# Designing a minibinder against the bacterial ribonuclease P protein

The binder covers a mixed surface on the protein component of bacterial ribonuclease P. Strands and an adjoining loop expose mostly nonpolar side chains, while nearby helices present acidic residues and a tryptophan next to basic ones. The binder, 94 residues long, meets this surface with a loop and its third and fourth helices.

Target sequence: MVHGDIKKNKTIGRLKKRADFLRLNRTQTKWITPSFVLQVDKSASENKQNFGVTVTKKTAPKAVSRNRIKRRLRHLASQYLPEFGKDSCDYVFIGREAALELGFQQMAKDLKWALKRLECLADQS

Starting binder sequence: NDEDFNKYFSLLLSKLEPEEREIMLSRRERYREAFANAKMPFSEEDIAHAFSAILESIQFARRKGQRTGDTEQYLKEVRETVQLFLDEIEALAQ

Predicted complex (target, then binder):
């Protein structure tokens, strides 16, 4: 929570089911950055946002590394998707190895750009 | 446009090792067409950002290869990431 006096907190949910990740994996709405690939499904329920994070063993063979990538991308998503992303979209971050070390400021810039290219950038007014 | 593409493609090449440069050059025309055919036009800033992202990914593979000493795996990873960026940009051009 950035500000304690925000009357309407935008809620972002989590994708939990493997079927949700498979659904996002079939989307053609995706964009690559150094730290992640962003997948979007624009047909999510009205006024809802959900996100998920996945990292394959090919990307990072060690579990500790995969968990670190996931943790960093979850933080990124939680901080910035409610502000940057359109409502009624579901998102999946497919982690890439550079997420282990790339700074959050750069990852946030990449996320905003990805959302712009995918036509999922929220109005900033 | 082609002028912005040429500018940033050349800038990227200047920062690459010879083997990395060969990999990028082999895909130059596909990259140029992908940017030119995009449904939403790529501004100069967008092109610069895309090539900066590609460079960061190549540099990450390079640093990893330097740590491991496995030159074949490093170049395989460079080819894979360069191709992944190209495929994604081409897909969004549709």
């Amino acid at each position: 929570m950035v500000h304690g006096d925000i009357k309407k907190n935008k809620t972002i949910g989590r994708l939990k089911k493997r079927a949700d990740f498979l659904r996002l994996n079939r989307t053609q709405t995706k964009w690559i950055t150094p730290s992640f690939v962003l997948q979007v499904d624009k047909s999510a329920s009205e006024n809802k946002q959900n996100f998920g994070v996945t990292v394959t063993k090919k990307t990072a063979p060690k579990a500790v590394s995969r968990n670190r990538i996931k943790r960093r991308l979850r933080h990124l998503a939680s901080q910035y998707l409610p502000e940057f992303g359109k409502d009624s979209c579901d998102y999946v971050f497919i982690g890439r190895e550079a997420a282990l070390e790339l700074g959050f400021q750069q990852m946030a810039k990449d996320l905003k750009w990805a959302l712009k290219r995918l036509e999922c950038l929220a109005d900033q007014s | 446009n082609d002028e912005d593409f040429n500018k940033y493609f050349s800038l990227l090449l200047s920062k690459l090792e010879p083997e990395e440069r060969e990999i990028m050059l082999s895909r130059r025309e596909r990259y140029r067409e992908a940017f030119a055919n995009a449904k939403m036009p790529f501004s100069e800033e967008d092109i610069a950002h895309a090539f900066s992202a590609i460079l960061e990914s190549i540099q990450f593979a390079r640093r990893k290869g330097q740590r491991t000493g496995d030159t074949e795996q490093y170049l395989k990873e460079v080819r894979e990431t360069v191709q992944l960026f190209l495929d994604e940009i081409e897909a969004l051009a549709q």

Every structure and binding outcome described here is a computational prediction, not a measurement. Each mutant is made from the best design so far and compared with it.

1. The first mutation is aspartate 46 to isoleucine, in helix 3. The binder's Asp46 hydrogen-bonds to target Trp113 and forms salt bridges with Lys116 and Arg117. The predicted effect on affinity is detrimental. The mutant cannot be placed reliably on the target, perhaps because a hydrocarbon side chain can make none of those polar bonds. The starting design stays.

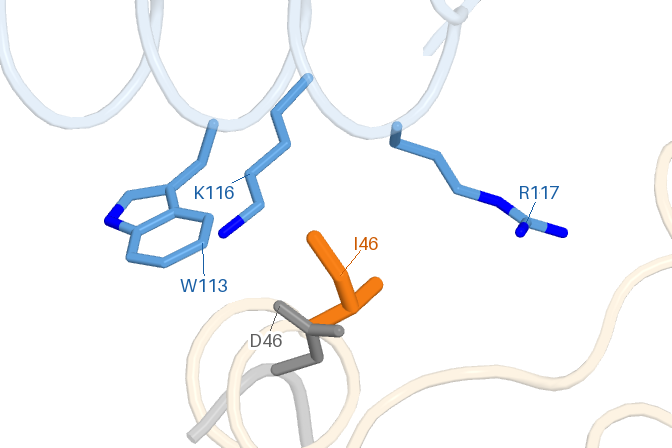
Aspartate 46 to isoleucine near target Trp113, Lys116 and Arg117, with the old side chain gray, the new one orange and target residues blue. Throughout, dashed lines are the polar contacts of just the one model drawn; the text counts only contacts that most of the models share.

2. Serine 57, in helix 3, grazes target Pro34 and Arg96. In this binder, mutating it to alanine reduces predicted binding. Ala57 is just as marginal a contact, but binder Thr81 loses its hydrogen bond to Arg96. The effect may be indirect, and serine is retained.

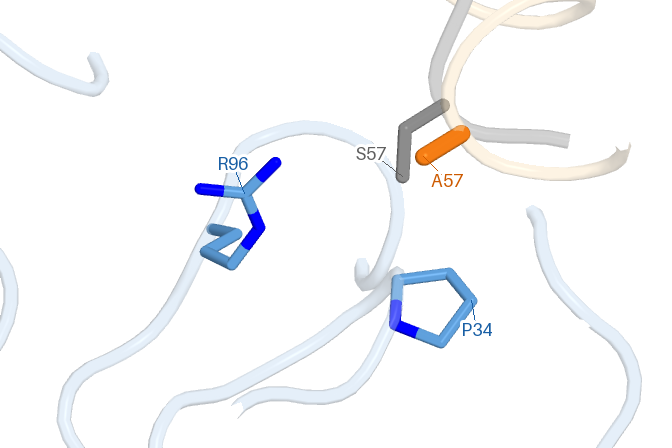
Serine 57 to alanine near target Pro34 and Arg96.

3. Helix 4 receives glutamate 88 to phenylalanine. Glu88 rests against target Lys30 and Ile32, forming a salt bridge with the lysine. The computed outcome is a large improvement. Phe88 keeps both neighbors and also reaches Trp31 and Val37, so covering this nonpolar patch probably outweighs the lost charge pair. Elsewhere, binder Arg67 gains a salt bridge to target Glu101, while Thr81 loses its bond to target Arg96. This becomes the best design so far.

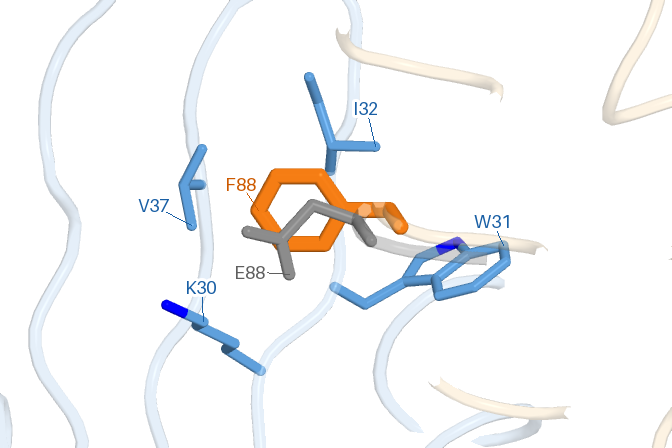
Glutamate 88 to phenylalanine near target Lys30, Trp31, Ile32 and Val37.

4. Aspartate 46 to asparagine alters the residue bonded to target Trp113, Lys116 and Arg117. The expected effect on affinity is strongly detrimental. Asn46 only brushes Trp113 and Arg117. Because asparagine is about the same size but neutral, the negative charge seems to be what matters.

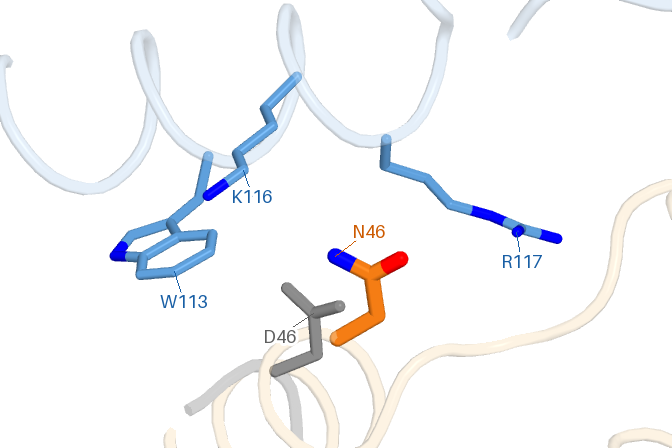
Aspartate 46 to asparagine near target Trp113, Lys116 and Arg117.

5. This mutant combines proline 41 to aspartate with phenylalanine 60 to isoleucine. In the loop, Pro41 makes a backbone hydrogen bond to target Arg117; in helix 3, Phe60 lies across target Glu97, Ala98 and Glu101. The pair sharply reduces modelled binding, and no dependable arrangement of the complex emerges. Losing proline's rigidity or the ring's broad surface could each be responsible.

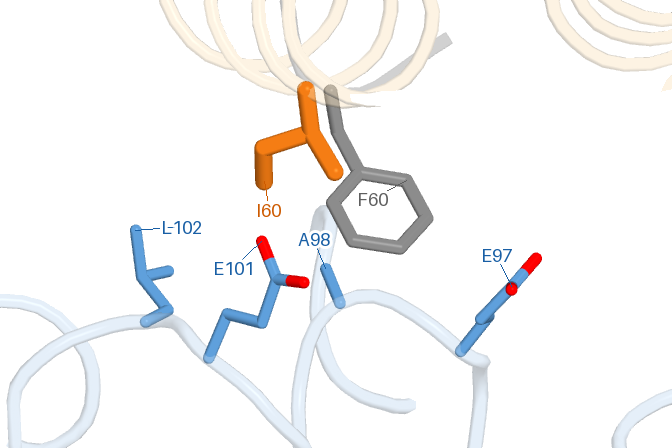
Phenylalanine 60 to isoleucine near target Glu97, Ala98, Glu101 and Leu102.

6. Two changes are made: methionine 40 to arginine and glutamate 56 to arginine. The loop's Met40 touches target Arg117 and Glu119, with a backbone hydrogen bond to the former, while Glu56 in helix 3 touches target Pro34. Predicted binding is essentially unchanged. Arg56 adds contact with target Gln106 and a salt bridge to Asp110, whereas Arg40 keeps the backbone bond but loses packing against Arg117. A gain and a loss may cancel. Neither mutation is kept from this mutant.

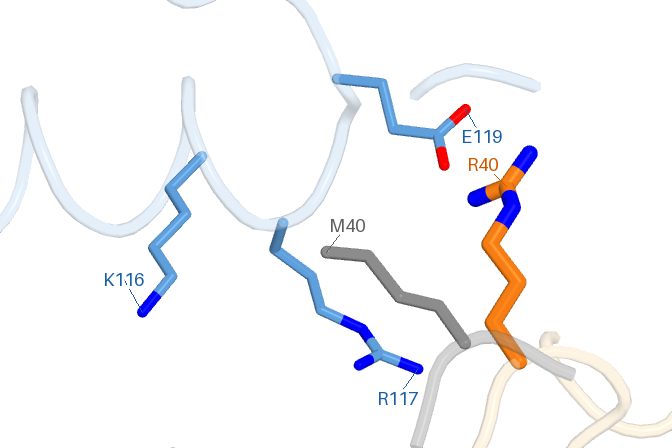
Methionine 40 to arginine near target Lys116, Arg117 and Glu119.

7. The loop takes phenylalanine 42 to aspartate and serine 43 to glutamine. Phe42 sits against target Trp31 and Arg117, and Ser43 skims Lys116. The computed effect on affinity is highly detrimental. Asp42 forms a salt bridge with Lys116, but Gln43 finds no lasting partner, and binder Met40 and Pro41 lose their backbone bonds to Arg117. The ring may hold the loop in place, though the two mutations cannot be separated here.

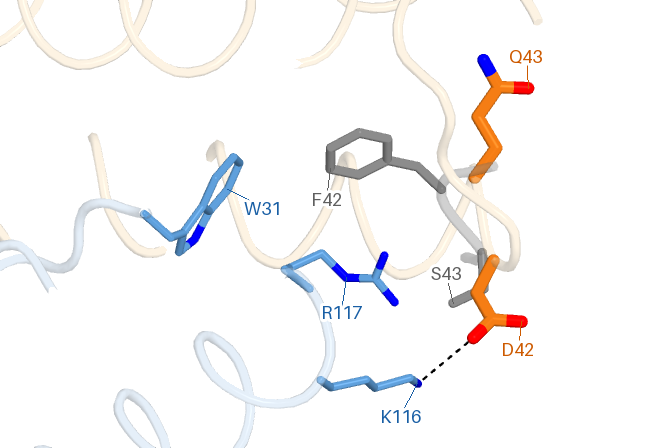
Phenylalanine 42 to aspartate and serine 43 to glutamine near target Trp31, Lys116 and Arg117.

8. Serine 57 to tyrosine enlarges a residue that only just reaches target Pro34 and Arg96. In this binder, it greatly reduces predicted binding. Tyr57 presses against both and against Ala98, but binder Glu56 and Lys64 lose packing with target Pro34 and Glu97, respectively. The bulky ring probably makes its contacts at its neighbors' expense.

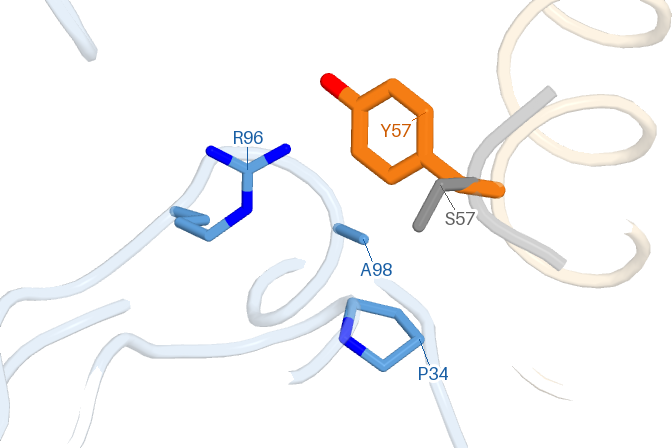
Serine 57 to tyrosine near target Pro34, Arg96 and Ala98.

9. Helix 3 receives alanine 53 to serine and glutamate 56 to arginine, at positions that both touch target Pro34. The modelled outcome is an improvement. Ser53 stays against Pro34, while Arg56 meets target Gln106 and forms a salt bridge with Asp110. Replacing a negative charge with a positive one near that aspartate plausibly helps, but serine may contribute too. Both join Phe88 in the best design so far.

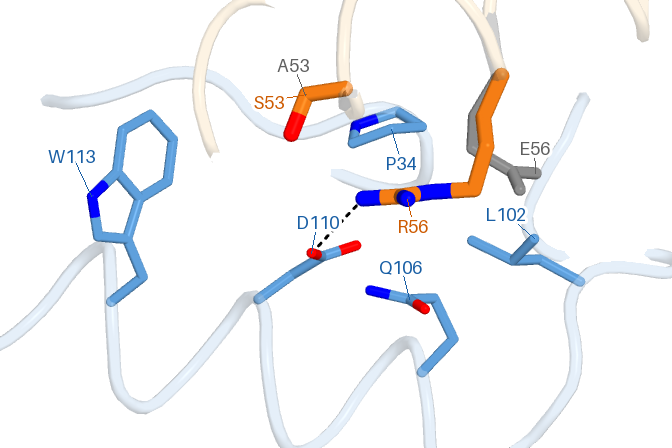
Glutamate 56 to arginine and alanine 53 to serine near target Pro34, Gln106 and Asp110.

10. Methionine 40 to glutamine comes with phenylalanine 85 to histidine. Met40 lies against target Arg117, and Phe85, in helix 4, against target Ile32. The expected effect on affinity is detrimental. Both contacts persist and Gln40 adds a hydrogen bond to Arg117, yet target Trp113 loses its hydrogen bond to binder Asp46 and its contact with Ala50. Either of these more polar side chains may fit less well.

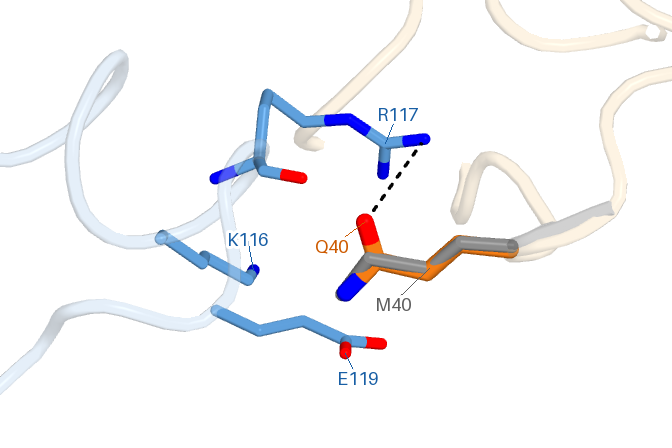
Methionine 40 to glutamine near target Lys116, Arg117 and Glu119.

11. This mutant pairs phenylalanine 42 to tryptophan with arginine 67 to histidine. Phe42 contacts target Trp31 and Arg117, and Arg67, in helix 3, pairs with target Glu101. Together they hardly alter predicted binding. Trp42 keeps the ring's contacts and adds target Trp113, but His67 loses the salt bridge, and hydrogen bonds from binder Pro41 and Asp46 disappear. A larger aromatic seems tolerable, although opposing effects could be hidden. Neither mutation is kept.

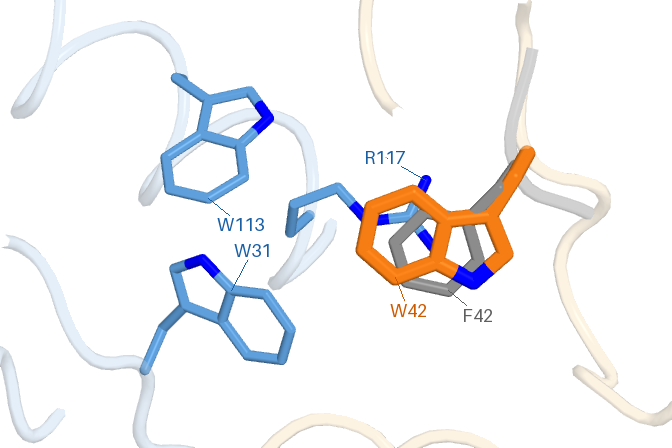
Phenylalanine 42 to tryptophan near target Trp31, Trp113 and Arg117.

12. The changes are serine 43 to glutamine and, in helix 3, arginine 63 to tyrosine. The old residues lightly touch target Lys116 and Glu101, respectively. The computed outcome is a steep decline. Gln43 has no stable contact, and Tyr63 remains marginal. Binder Pro41 and Asp46 lose hydrogen bonds, and Ala50 leaves target Trp113. Gln43 also appears in mutant 7, which makes it a suspect, but it is never tested alone.

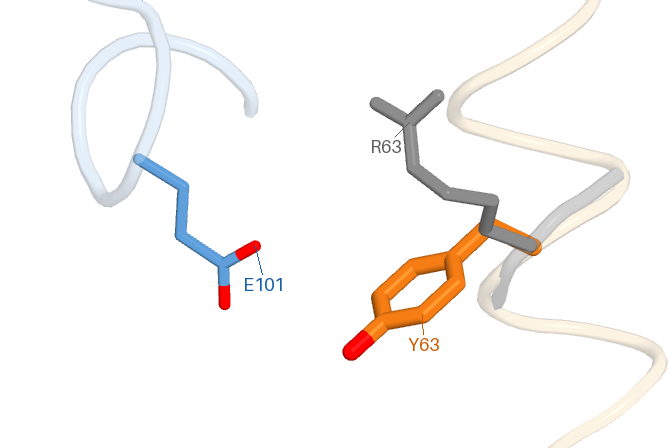
Arginine 63 to tyrosine near target Glu101.

13. Arginine 56 to asparagine replaces the residue that touches target Gln106 and pairs with Asp110. The predicted effect on affinity is detrimental. Asn56 gives up both partners and settles against target Pro34. With Ser53 unchanged, this suggests that arginine's reach and positive charge are useful in themselves.

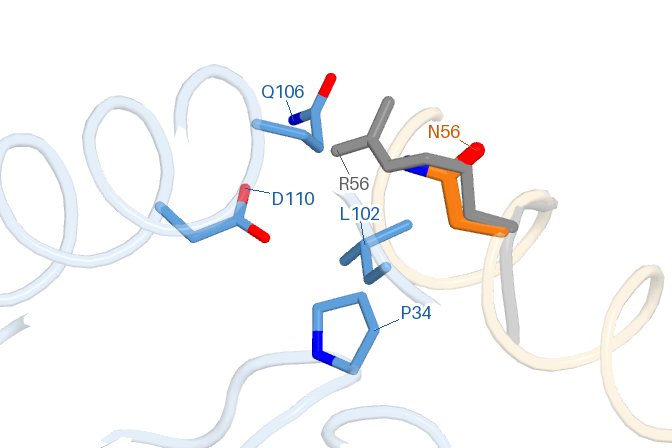
Arginine 56 to asparagine near target Pro34, Gln106 and Asp110.

14. Helix 3 takes alanine 50 to isoleucine and lysine 64 to arginine. Ala50 sits against target Trp113, and Lys64 forms a salt bridge with target Glu97. The pair greatly reduces modelled binding. Arg64 preserves its bridge, but Ile50 contacts target Trp31 instead of Trp113. Binder Ile89 loses Trp31, and Asp46 loses its bridge to target Lys116. Crowding at position 50 is a plausible, unproven cause.

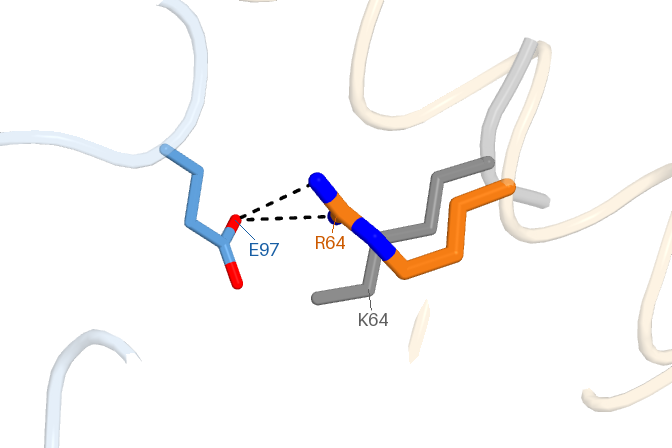
Lysine 64 to arginine near target Glu97.

15. Phenylalanine 88 to arginine changes the residue covering target Lys30, Trp31, Ile32 and Val37. The expected outcome is a large decline. Arg88 keeps all but Val37, while bringing a positive charge near Lys30. As with the original glutamate, a charged side chain seems to suit this patch less than a nonpolar ring.

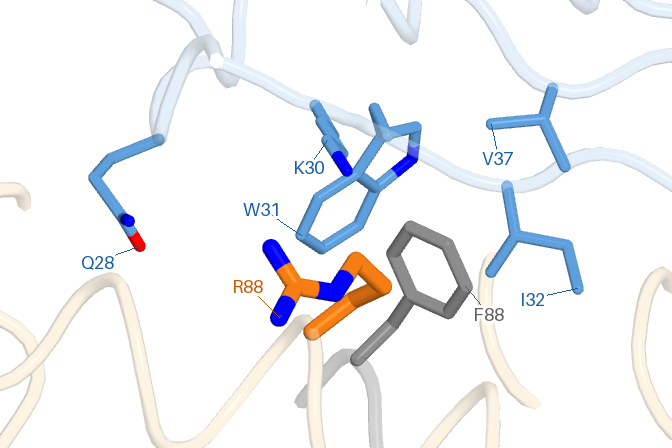
Phenylalanine 88 to arginine near target Lys30, Trp31, Ile32 and Val37.

16. Methionine 40 lies against target Arg117 and bonds to it through the backbone. In this binder, mutating it to tryptophan sharply reduces predicted binding. Trp40 still touches Arg117, but the backbone bond is gone and binder Ala50 loses target Trp113. The rigid, bulky ring may displace the loop, since the flexible arginine and glutamine both preserve that bond.

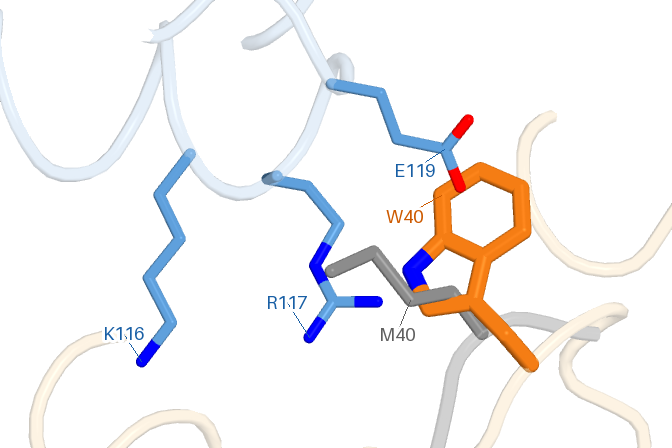
Methionine 40 to tryptophan near target Lys116, Arg117 and Glu119.

17. Phenylalanine 42 to valine shortens the side chain that meets target Trp31 and Arg117. The computed outcome is a decline. Val42 makes no consistent contact, and binder Met40 and Pro41 again lose their backbone bonds to Arg117. This single mutation supports the idea that an aromatic ring anchors the loop.

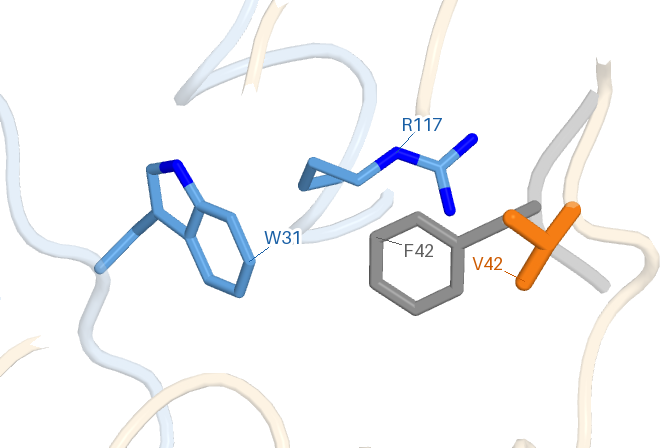
Phenylalanine 42 to valine near target Trp31 and Arg117.

The best design overall is mutant 9, carrying alanine 53 to serine, glutamate 56 to arginine and glutamate 88 to phenylalanine. It is predicted to bind far better than the starting design, and its interface is modelled with confidence.

Final binder sequence: NDEDFNKYFSLLLSKLEPEEREIMLSRRERYREAFANAKMPFSEEDIAHAFSSILRSIQFARRKGQRTGDTEQYLKEVRETVQLFLDFIEALAQ

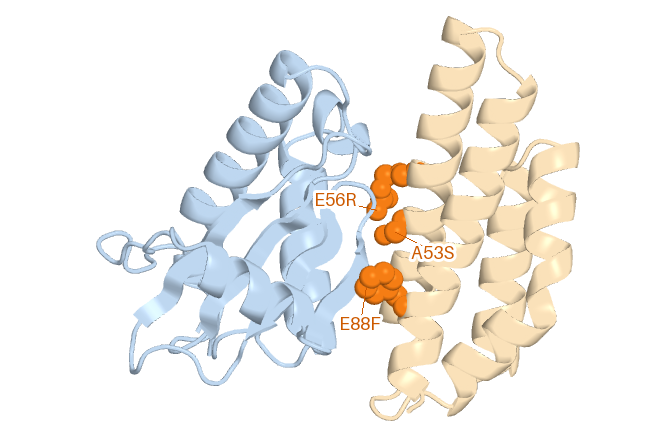
The final complex, with the target pale blue, the binder pale orange and side chains that differ from the start as orange spheres.

Against the target's strands, the predictions favor nonpolar packing. The clearest case is binder Phe88, accompanied by Leu84 and Phe85 on target Ile32, and by Ile89 and Leu92 on target Trp31. In the binder's loop, they favor an aromatic ring at 42 and a flexible methionine at 40, with the backbone bonds to target Arg117 intact.

Against the target's helices, they favor complementary charges: binder Asp46 facing target Lys116 and Arg117, and binder Arg56, alongside Ser53, facing target Asp110. Binder Phe60, Lys64 and Arg67 cover the area around target Glu97 and Glu101, though none is tested alone.

The predictions argue against neutralizing position 46, charging 88, shrinking 42, or placing large rings at 40 or 57, where serine also beats alanine. More tentatively, they favor keeping Ser43 and Ala50 small. An added contact is no guarantee of better predicted binding when it disturbs those already in place.